A phenylalanine set in a loop is the most distinctive residue of this site on a peroxiredoxin from Nitrososphaerota, where other aromatic rings, leucines and scattered charges lie nearby. The binder is a helical minibinder of 93 residues. All structures and binding effects here are model predictions, and experiments might show something different.

Target: MTEIGSTLPSFELPDADGKLVDISKFKGKNIVLVFYPAAFTGVCKTELCYFRDSLSKLSEANAEVIGISVDYPFSVKEFATSNDIKFLLLCDYTKTIINKFNLEFSNFLDLPGYTVAKRSVLIVDKEGIIKYKWVADNPGQEPDYSEVLSKVSSMQ

Starting binder: SEEEEERKFQKIIEKLLKKFLKKQKKPETVEEALEQAKKFFEKAKKQSKKQGVYDLNYVKKYVGVIMIHIFFPGDLEKAKKFWEDFKKLEEES

Here is the predicted structure of the unmutated complex.
Amino acid sequence: MTEIGSTLPSFELPDADGKLVDISKFKGKNIVLVFYPAAFTGVCKTELCYFRDSLSKLSEANAEVIGISVDYPFSVKEFATSNDIKFLLLCDYTKTIINKFNLEFSNFLDLPGYTVAKRSVLIVDKEGIIKYKWVADNPGQEPDYSEVLSKVSSMQ
Amino acid sequence: SEEEEERKFQKIIEKLLKKFLKKQKKPETVEEALEQAKKFFEKAKKQSKKQGVYDLNYVKKYVGVIMIHIFFPGDLEKAKKFWEDFKKLEEES
Repeated sequence: MTEIGSTLPSFELPDADGKLVDISKFKGKNIVLVFYPAAFTGVCKTELCYFRDSLSKLSEANAEVIGISVDYPFSVKEFATSNDIKFLLLCDYTKTIINKFNLEFSNFLDLPGYTVAKRSVLIVDKEGIIKYKWVADNPGQEPDYSEVLSKVSSMQ
Repeated sequence: SEEEEERKFQKIIEKLLKKFLKKQKKPETVEEALEQAKKFFEKAKKQSKKQGVYDLNYVKKYVGVIMIHIFFPGDLEKAKKFWEDFKKLEEES
């Protein structure tokens, strides 16, 4: 469903204010879609702050960054405010999208019943085609940030 | 570095939280959840003093996120009520 060369499936998710956002509205732009396990964890803070600090480079390649986690909108809003994250963060708190994309990570922090998103990066071109996919083996593994930026830049 | 100490402290609090939650009955109401959170936050404050960590705001939110997902999975209204009240748990002298 999310293989390289496939069309990104359409979906809607609420943003940090609870407003539904349809991902298809971003056709015509390159998208760096960043799945992360949970707001306020150290690795997620590091990762999202890296993308925050890279926004000018990403904008030069006509790319938007969109973060997705299973956190509730009110938690994501606080996370974004605390870290000055200005790019779109979407809330898959029903876990519907991570299930559809086969990105579920069970027993996060060794807590039974705590299912989160596997840390992953999908890069989607202006036509909605997946051009890059990385999925972490464990929640502590970060993406290769220079590889992600290089891929986006090559798509200009 | 300050970032390394924060990460170490988060891991310490995470271990404490896991031990704490194993001993607790899962709360059925927001009020029960908040009582557990108060008890745990007092443990976190003691640990903070032992570690020389003076700003608990980020760790408190981290704990809150974990508790929401354990206590009220899929229940937006209870999760929101808990979050609002949990944030009001100020350090009382």

Each design makes one or more swaps in the parent, the best binder so far, and is compared with it. Swapped positions always belong to the binder.

What does K80E do in helix 4, where the lysine lies against the target's F74? Computed binding holds level. Glutamate touches the same ring, suggesting that the contact depends on the side chain's carbon stem more than its charge.

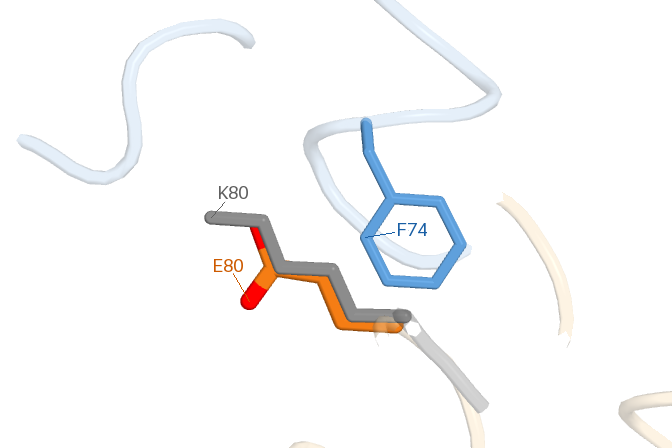
K80E beside the target's F74, with the old side chain gray, the new one orange and target residues blue. The close-ups each come from a single predicted structure, whose polar contacts are dashed; the text follows the consensus of the predictions, so the two can differ.

Helix 3 rests I66 on the target's L109 and Y114, so how does I66K fare? It comes out far behind in the prediction. Lysine hydrogen-bonds to the target's A39 backbone and still meets Y114, but leaves L109, while helix 1 loses contacts with the target's T46, D110 and L111. A charge is probably costly in this greasy patch.

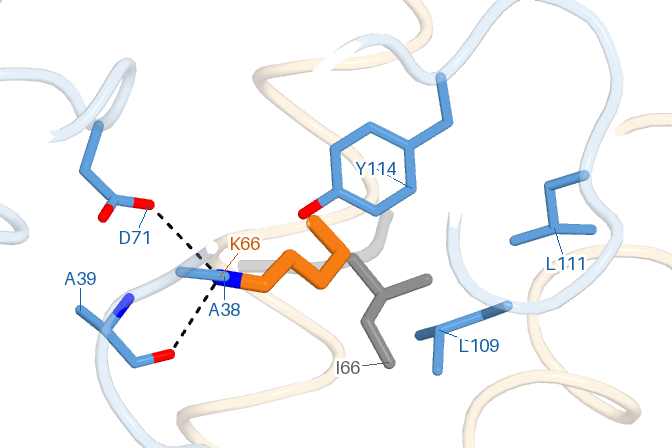
I66K among the target's A39, L109, L111 and Y114.

In helix 1, E14 leans on the target's L109; does E14I change anything? The prediction is essentially unmoved. Isoleucine meets the same leucine, and its greater hydrophobicity brings no evident gain.

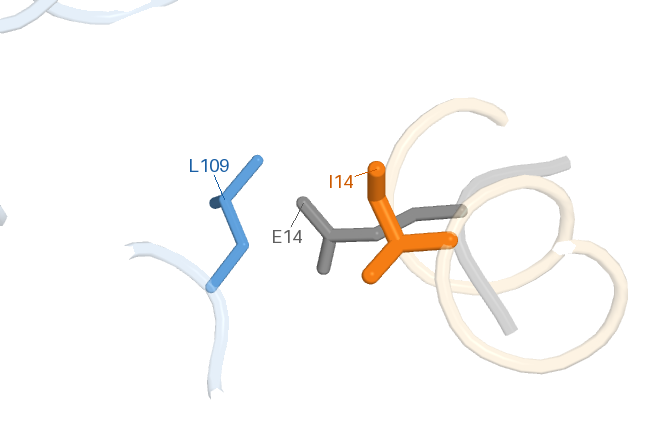
E14I next to the target's L109.

What about Q10L+L76Y, given that Q10 in helix 1 hydrogen-bonds to the target's F40 backbone and L76 in helix 4 sits against its Y72 and Y93? The design ties with the parent in the prediction. L10 only grazes F40, while Y76 extends its reach to the target's P73 and F74, and the binder's I68 leaves F74. Gains and losses may cancel.

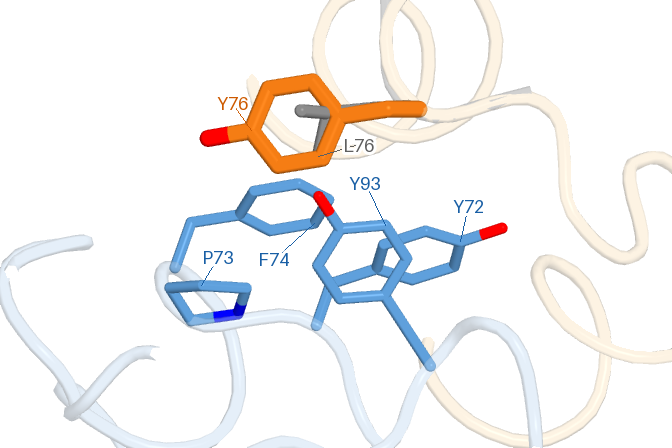
L76Y with the target's Y72, P73, F74 and Y93.

E6 in helix 1 only brushes the target's K45, so where does E6Y lead? Computed binding stays about the same. The ring skims the target's F40 and G42, probably too lightly to matter.

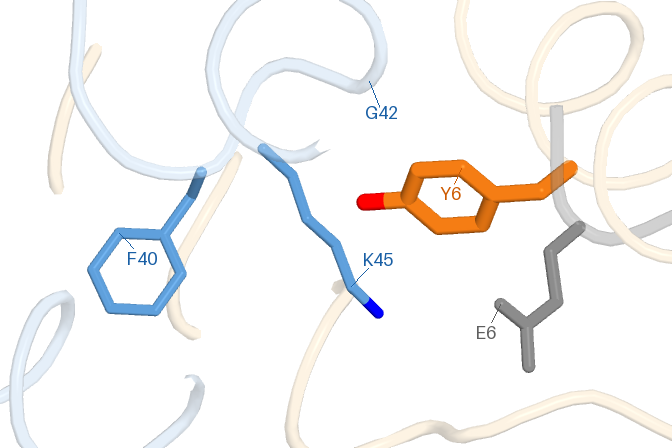
E6Y near the target's F40, G42 and K45.

How does I66Q+L76G compare, replacing the isoleucine on the target's L109 and Y114 and the leucine on its Y72 and Y93? Computed binding goes down sharply. Q66 keeps both neighbours and adds a hydrogen bond to Y114, but G76 hardly reaches Y72, and helix 1 sheds the same contacts as with I66K. Polarity at 66 may again be costly, though glycine also removes packing and can loosen a helix.

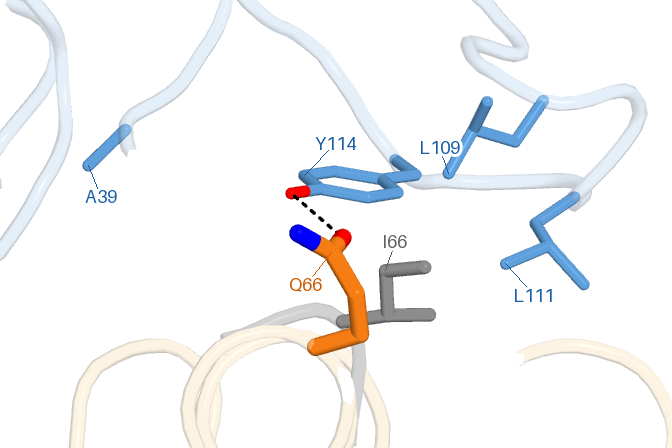
I66Q among the target's A39, L109, L111 and Y114.

Does I70L matter in helix 3, where isoleucine nestles against the target's L111 and Y114? It is a draw in the prediction. Leucine keeps both partners, so this spot seems to accept either branching pattern.

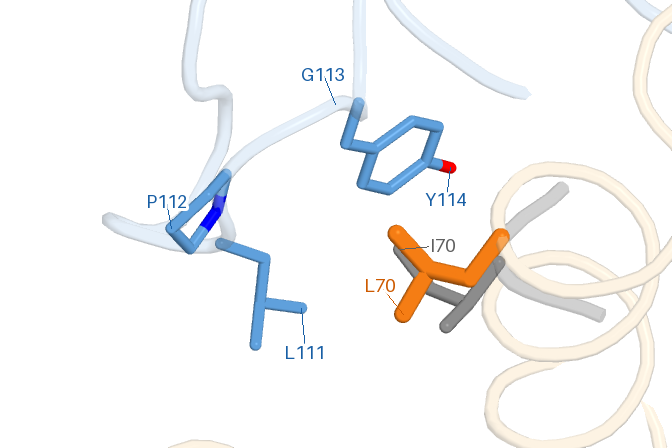
I70L beside the target's L111, P112, G113 and Y114.

H69 in helix 3 contacts the target's V70 and Y114 and hydrogen-bonds to its D71; what follows from H69K? Computed binding barely shifts. Lysine keeps that packing, adds the target's Y72 and bonds to the backbones of V70 and Y93. Losing D71 and approaching the target's like-charged K95 may offset those gains.

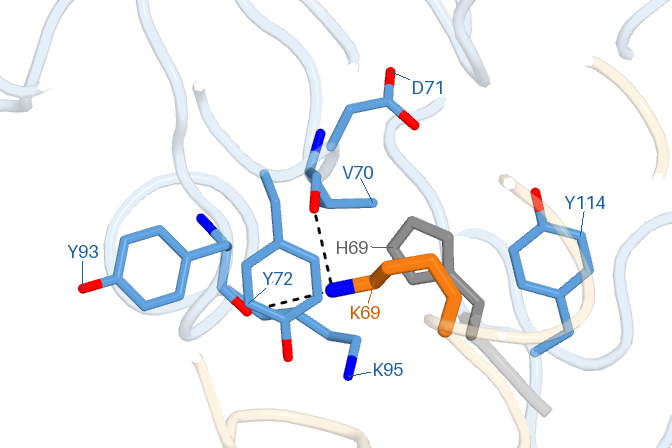
H69K with the target's V70, D71, Y72, Y93, K95 and Y114.

What happens when E6I replaces the glutamate that brushes the target's K45? The design keeps pace with the parent in the prediction. Isoleucine finds no lasting partner, consistent with position 6 lying at the margin of the interface.

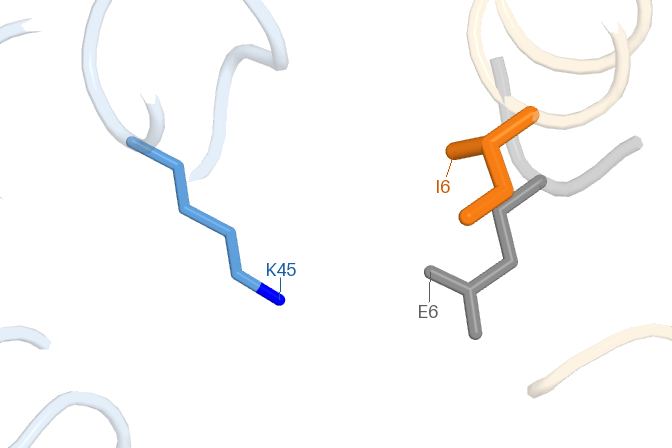
E6I near the target's K45.

The binder's loop residue F72 hydrogen-bonds through its backbone to the target's Y72, so what does F72W bring? Computed binding is about unchanged. The bond persists, as one might expect of a contact that does not use the side chain. The starting binder is still the parent.

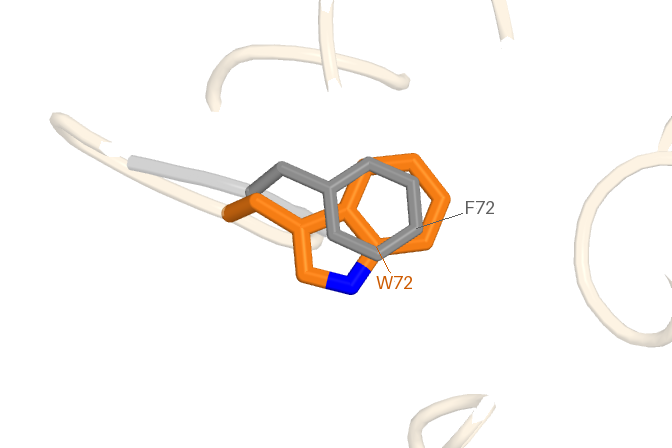
F72W, with no target residue close enough to be drawn.

How does V65N fare in helix 3, where valine presses on the target's F40? It comes out ahead in the prediction and becomes the parent. Asparagine still touches F40 and adds hydrogen bonds to the target's D71 and S75, likely satisfying polar groups that valine cannot. Contacts also shift from helix 1 to helix 2: the binder's R7 and K18 let go, its own F40 meets the target's L111, and its K43 reaches the target's L109 and D110.

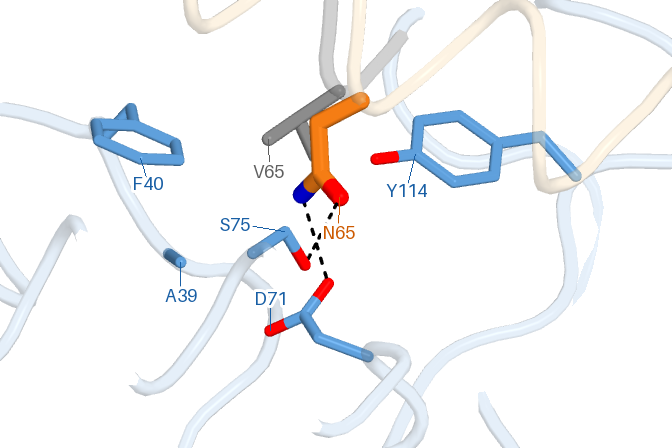
V65N among the target's A39, F40, D71, S75 and Y114.

In this parent, Q51 in helix 2 touches the target's V43 and bonds to its G42 backbone, while Y58 in helix 3 lies on its F40 and K45 and bonds to N83. What does Q51F+Y58E do? Computed binding remains level. F51 has no stable contact, but E58 and the binder's E6 form salt bridges with K45. These may compensate for the lost contacts, including some between helix 2 and the target's L109 to L111.

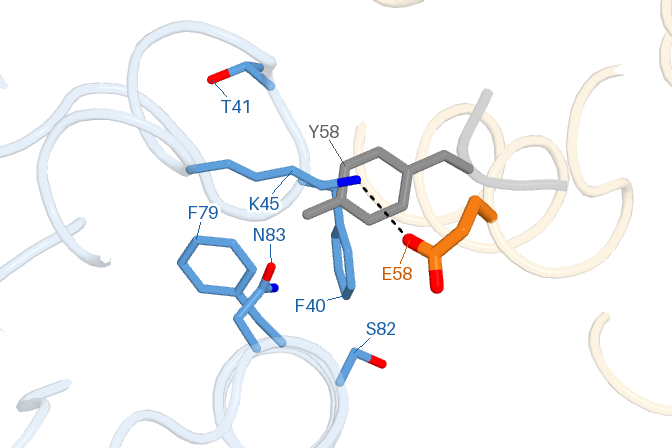
Y58E with the target's F40, K45, F79 and N83.

V53, in a binder loop, scarcely reaches the target's G42; does V53Y make a difference? The prediction shows little change. Tyrosine lies against G42 and hydrogen-bonds to the target's K45, but losses elsewhere, including the binder's K43 salt bridge to the target's D110, may balance this.

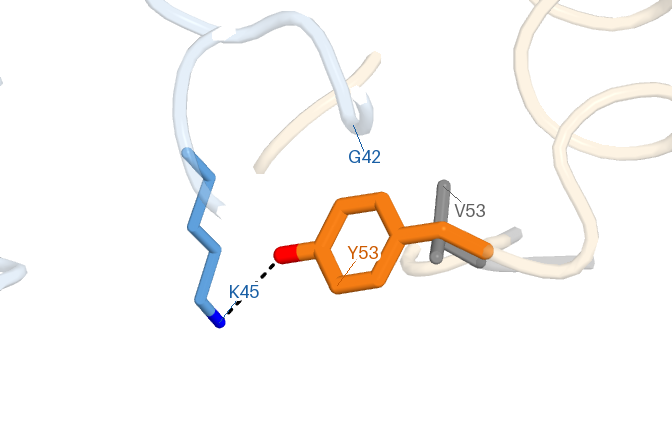
V53Y beside the target's G42 and K45.

What comes of K39L+Q47T in helix 2, where K39 has no steady partner and Q47 touches the target's L109? Computed binding neither rises nor falls appreciably. L39 picks up the target's L111, while the shorter T47 nearly loses L109 and the binder's K43 stops packing there. One hydrophobic contact seems to be traded for another.

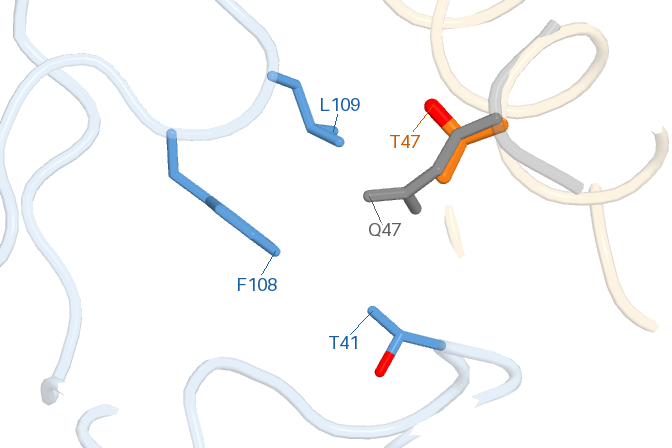
Q47T near the target's T41, F108 and L109.

In helix 4, L76 and A79 both sit against the target's Y72 and F74, with L76 also on Y93; how does L76P+A79R turn out? It falls far behind in the prediction, and the binder cannot be placed reliably. With no contacts to go on, the cause is uncertain. Proline could distort the helix, or arginine could crowd a space that suits alanine.

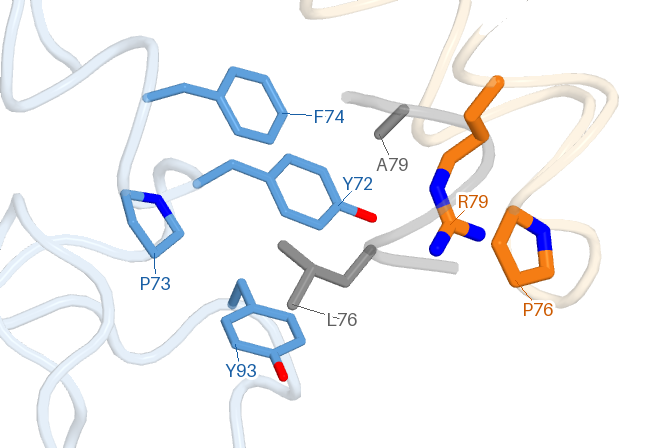
L76P+A79R laid onto the parent's pose, with the target's Y72, P73, F74 and Y93.

K61 in helix 3 lies on the target's F40 and forms a salt bridge with its E78, while the binder's loop residue P73 just grazes the target's Y72. What does K61R+P73F yield? Computed binding goes down steeply, and no dependable pose emerges. Arginine keeps the charge but changes the shape, and losing proline may relax the loop; neither swap can be singled out.

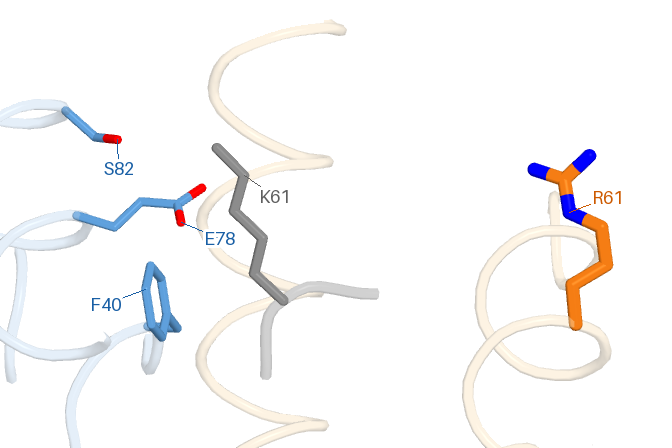
K61R laid onto the parent's pose, with the target's F40, E78 and S82.

And Y62W+G64I in helix 3, where Y62 contacts the target's F40, T41 and L109 and G64 has no regular partner? Computed binding goes up, and this design becomes the parent. W62 leaves F40, keeps T41 and L109, reaches the target's F108 and hydrogen-bonds to its Y114. Nearby, the binder's N65 gives up the target's F40 and D71. The larger ring may fill the site better, while I64, which makes no steady target contact, may stabilize the helix relative to glycine. The swaps are not tested apart, so the credit cannot be divided.

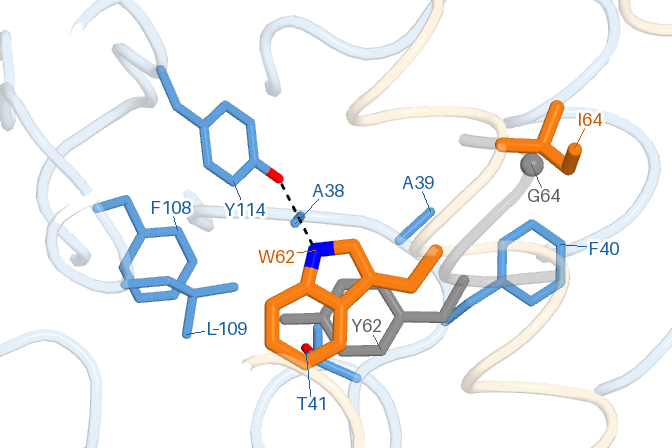
Y62W+G64I with the target's F40, T41, F108, L109 and Y114.

With K39 now against the target's L111 and Q47 against its L109, what does K39E+Q47Y do to helix 2? The design comes out behind in the prediction. Neither new side chain holds a contact, and the binder's F40 and K43 lose their hold on L111 and L109, respectively, as helix 1 returns to that loop. Repulsion from the target's D110 or a poorly fitting tyrosine might dislodge helix 2.

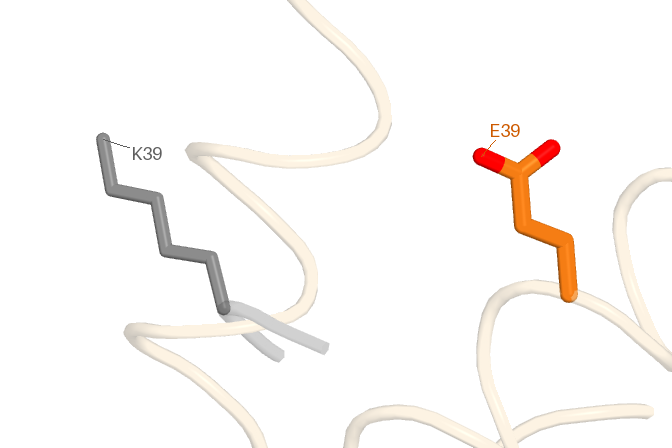
K39E with the old binder laid onto the new pose and no target residue close enough to be drawn.

The best design overall carries Y62W+G64I+V65N. It comes out far ahead of the starting binder in the prediction, with a confidently modelled interface.

Final binder: SEEEEERKFQKIIEKLLKKFLKKQKKPETVEEALEQAKKFFEKAKKQSKKQGVYDLNYVKKWVINIMIHIFFPGDLEKAKKFWEDFKKLEEES

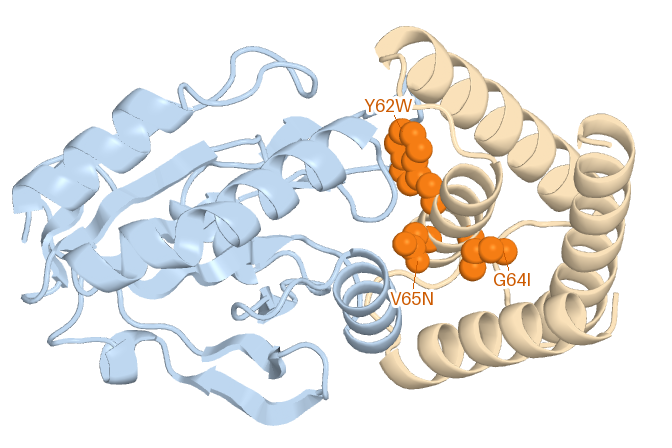
The final complex, with the target pale blue, the binder pale orange and side chains that differ from the start as orange spheres.

For this target, the predictions favor a helix 3 that combines hydrophobic packing with well-placed polar groups. That means isoleucine at 66 against the target's L111 and Y114, isoleucine or leucine at 70, and asparagine at 65 bonding to the target's S75. They also favor tryptophan at 62 by the target's T41, F108 and L109, together with isoleucine at 64. The binder's Y58 and K61 cover the target's F40, with K61 also pairing with its E78.

On one flank, the favored design sets I68, L76, A79 and W83 against the target's Y72 and F74 patch, with a bulky hydrophobic residue at 76 and a small one at 79. On the other, helix 2 lies along the target's L109 and L111. Positions 6, 14, 72 and 80 tolerate the swaps tried. The predictions argue against lysine at 66 and against the pairs I66Q+L76G, L76P+A79R, K61R+P73F and K39E+Q47Y, and they do not reward an added contact when others are lost to make it.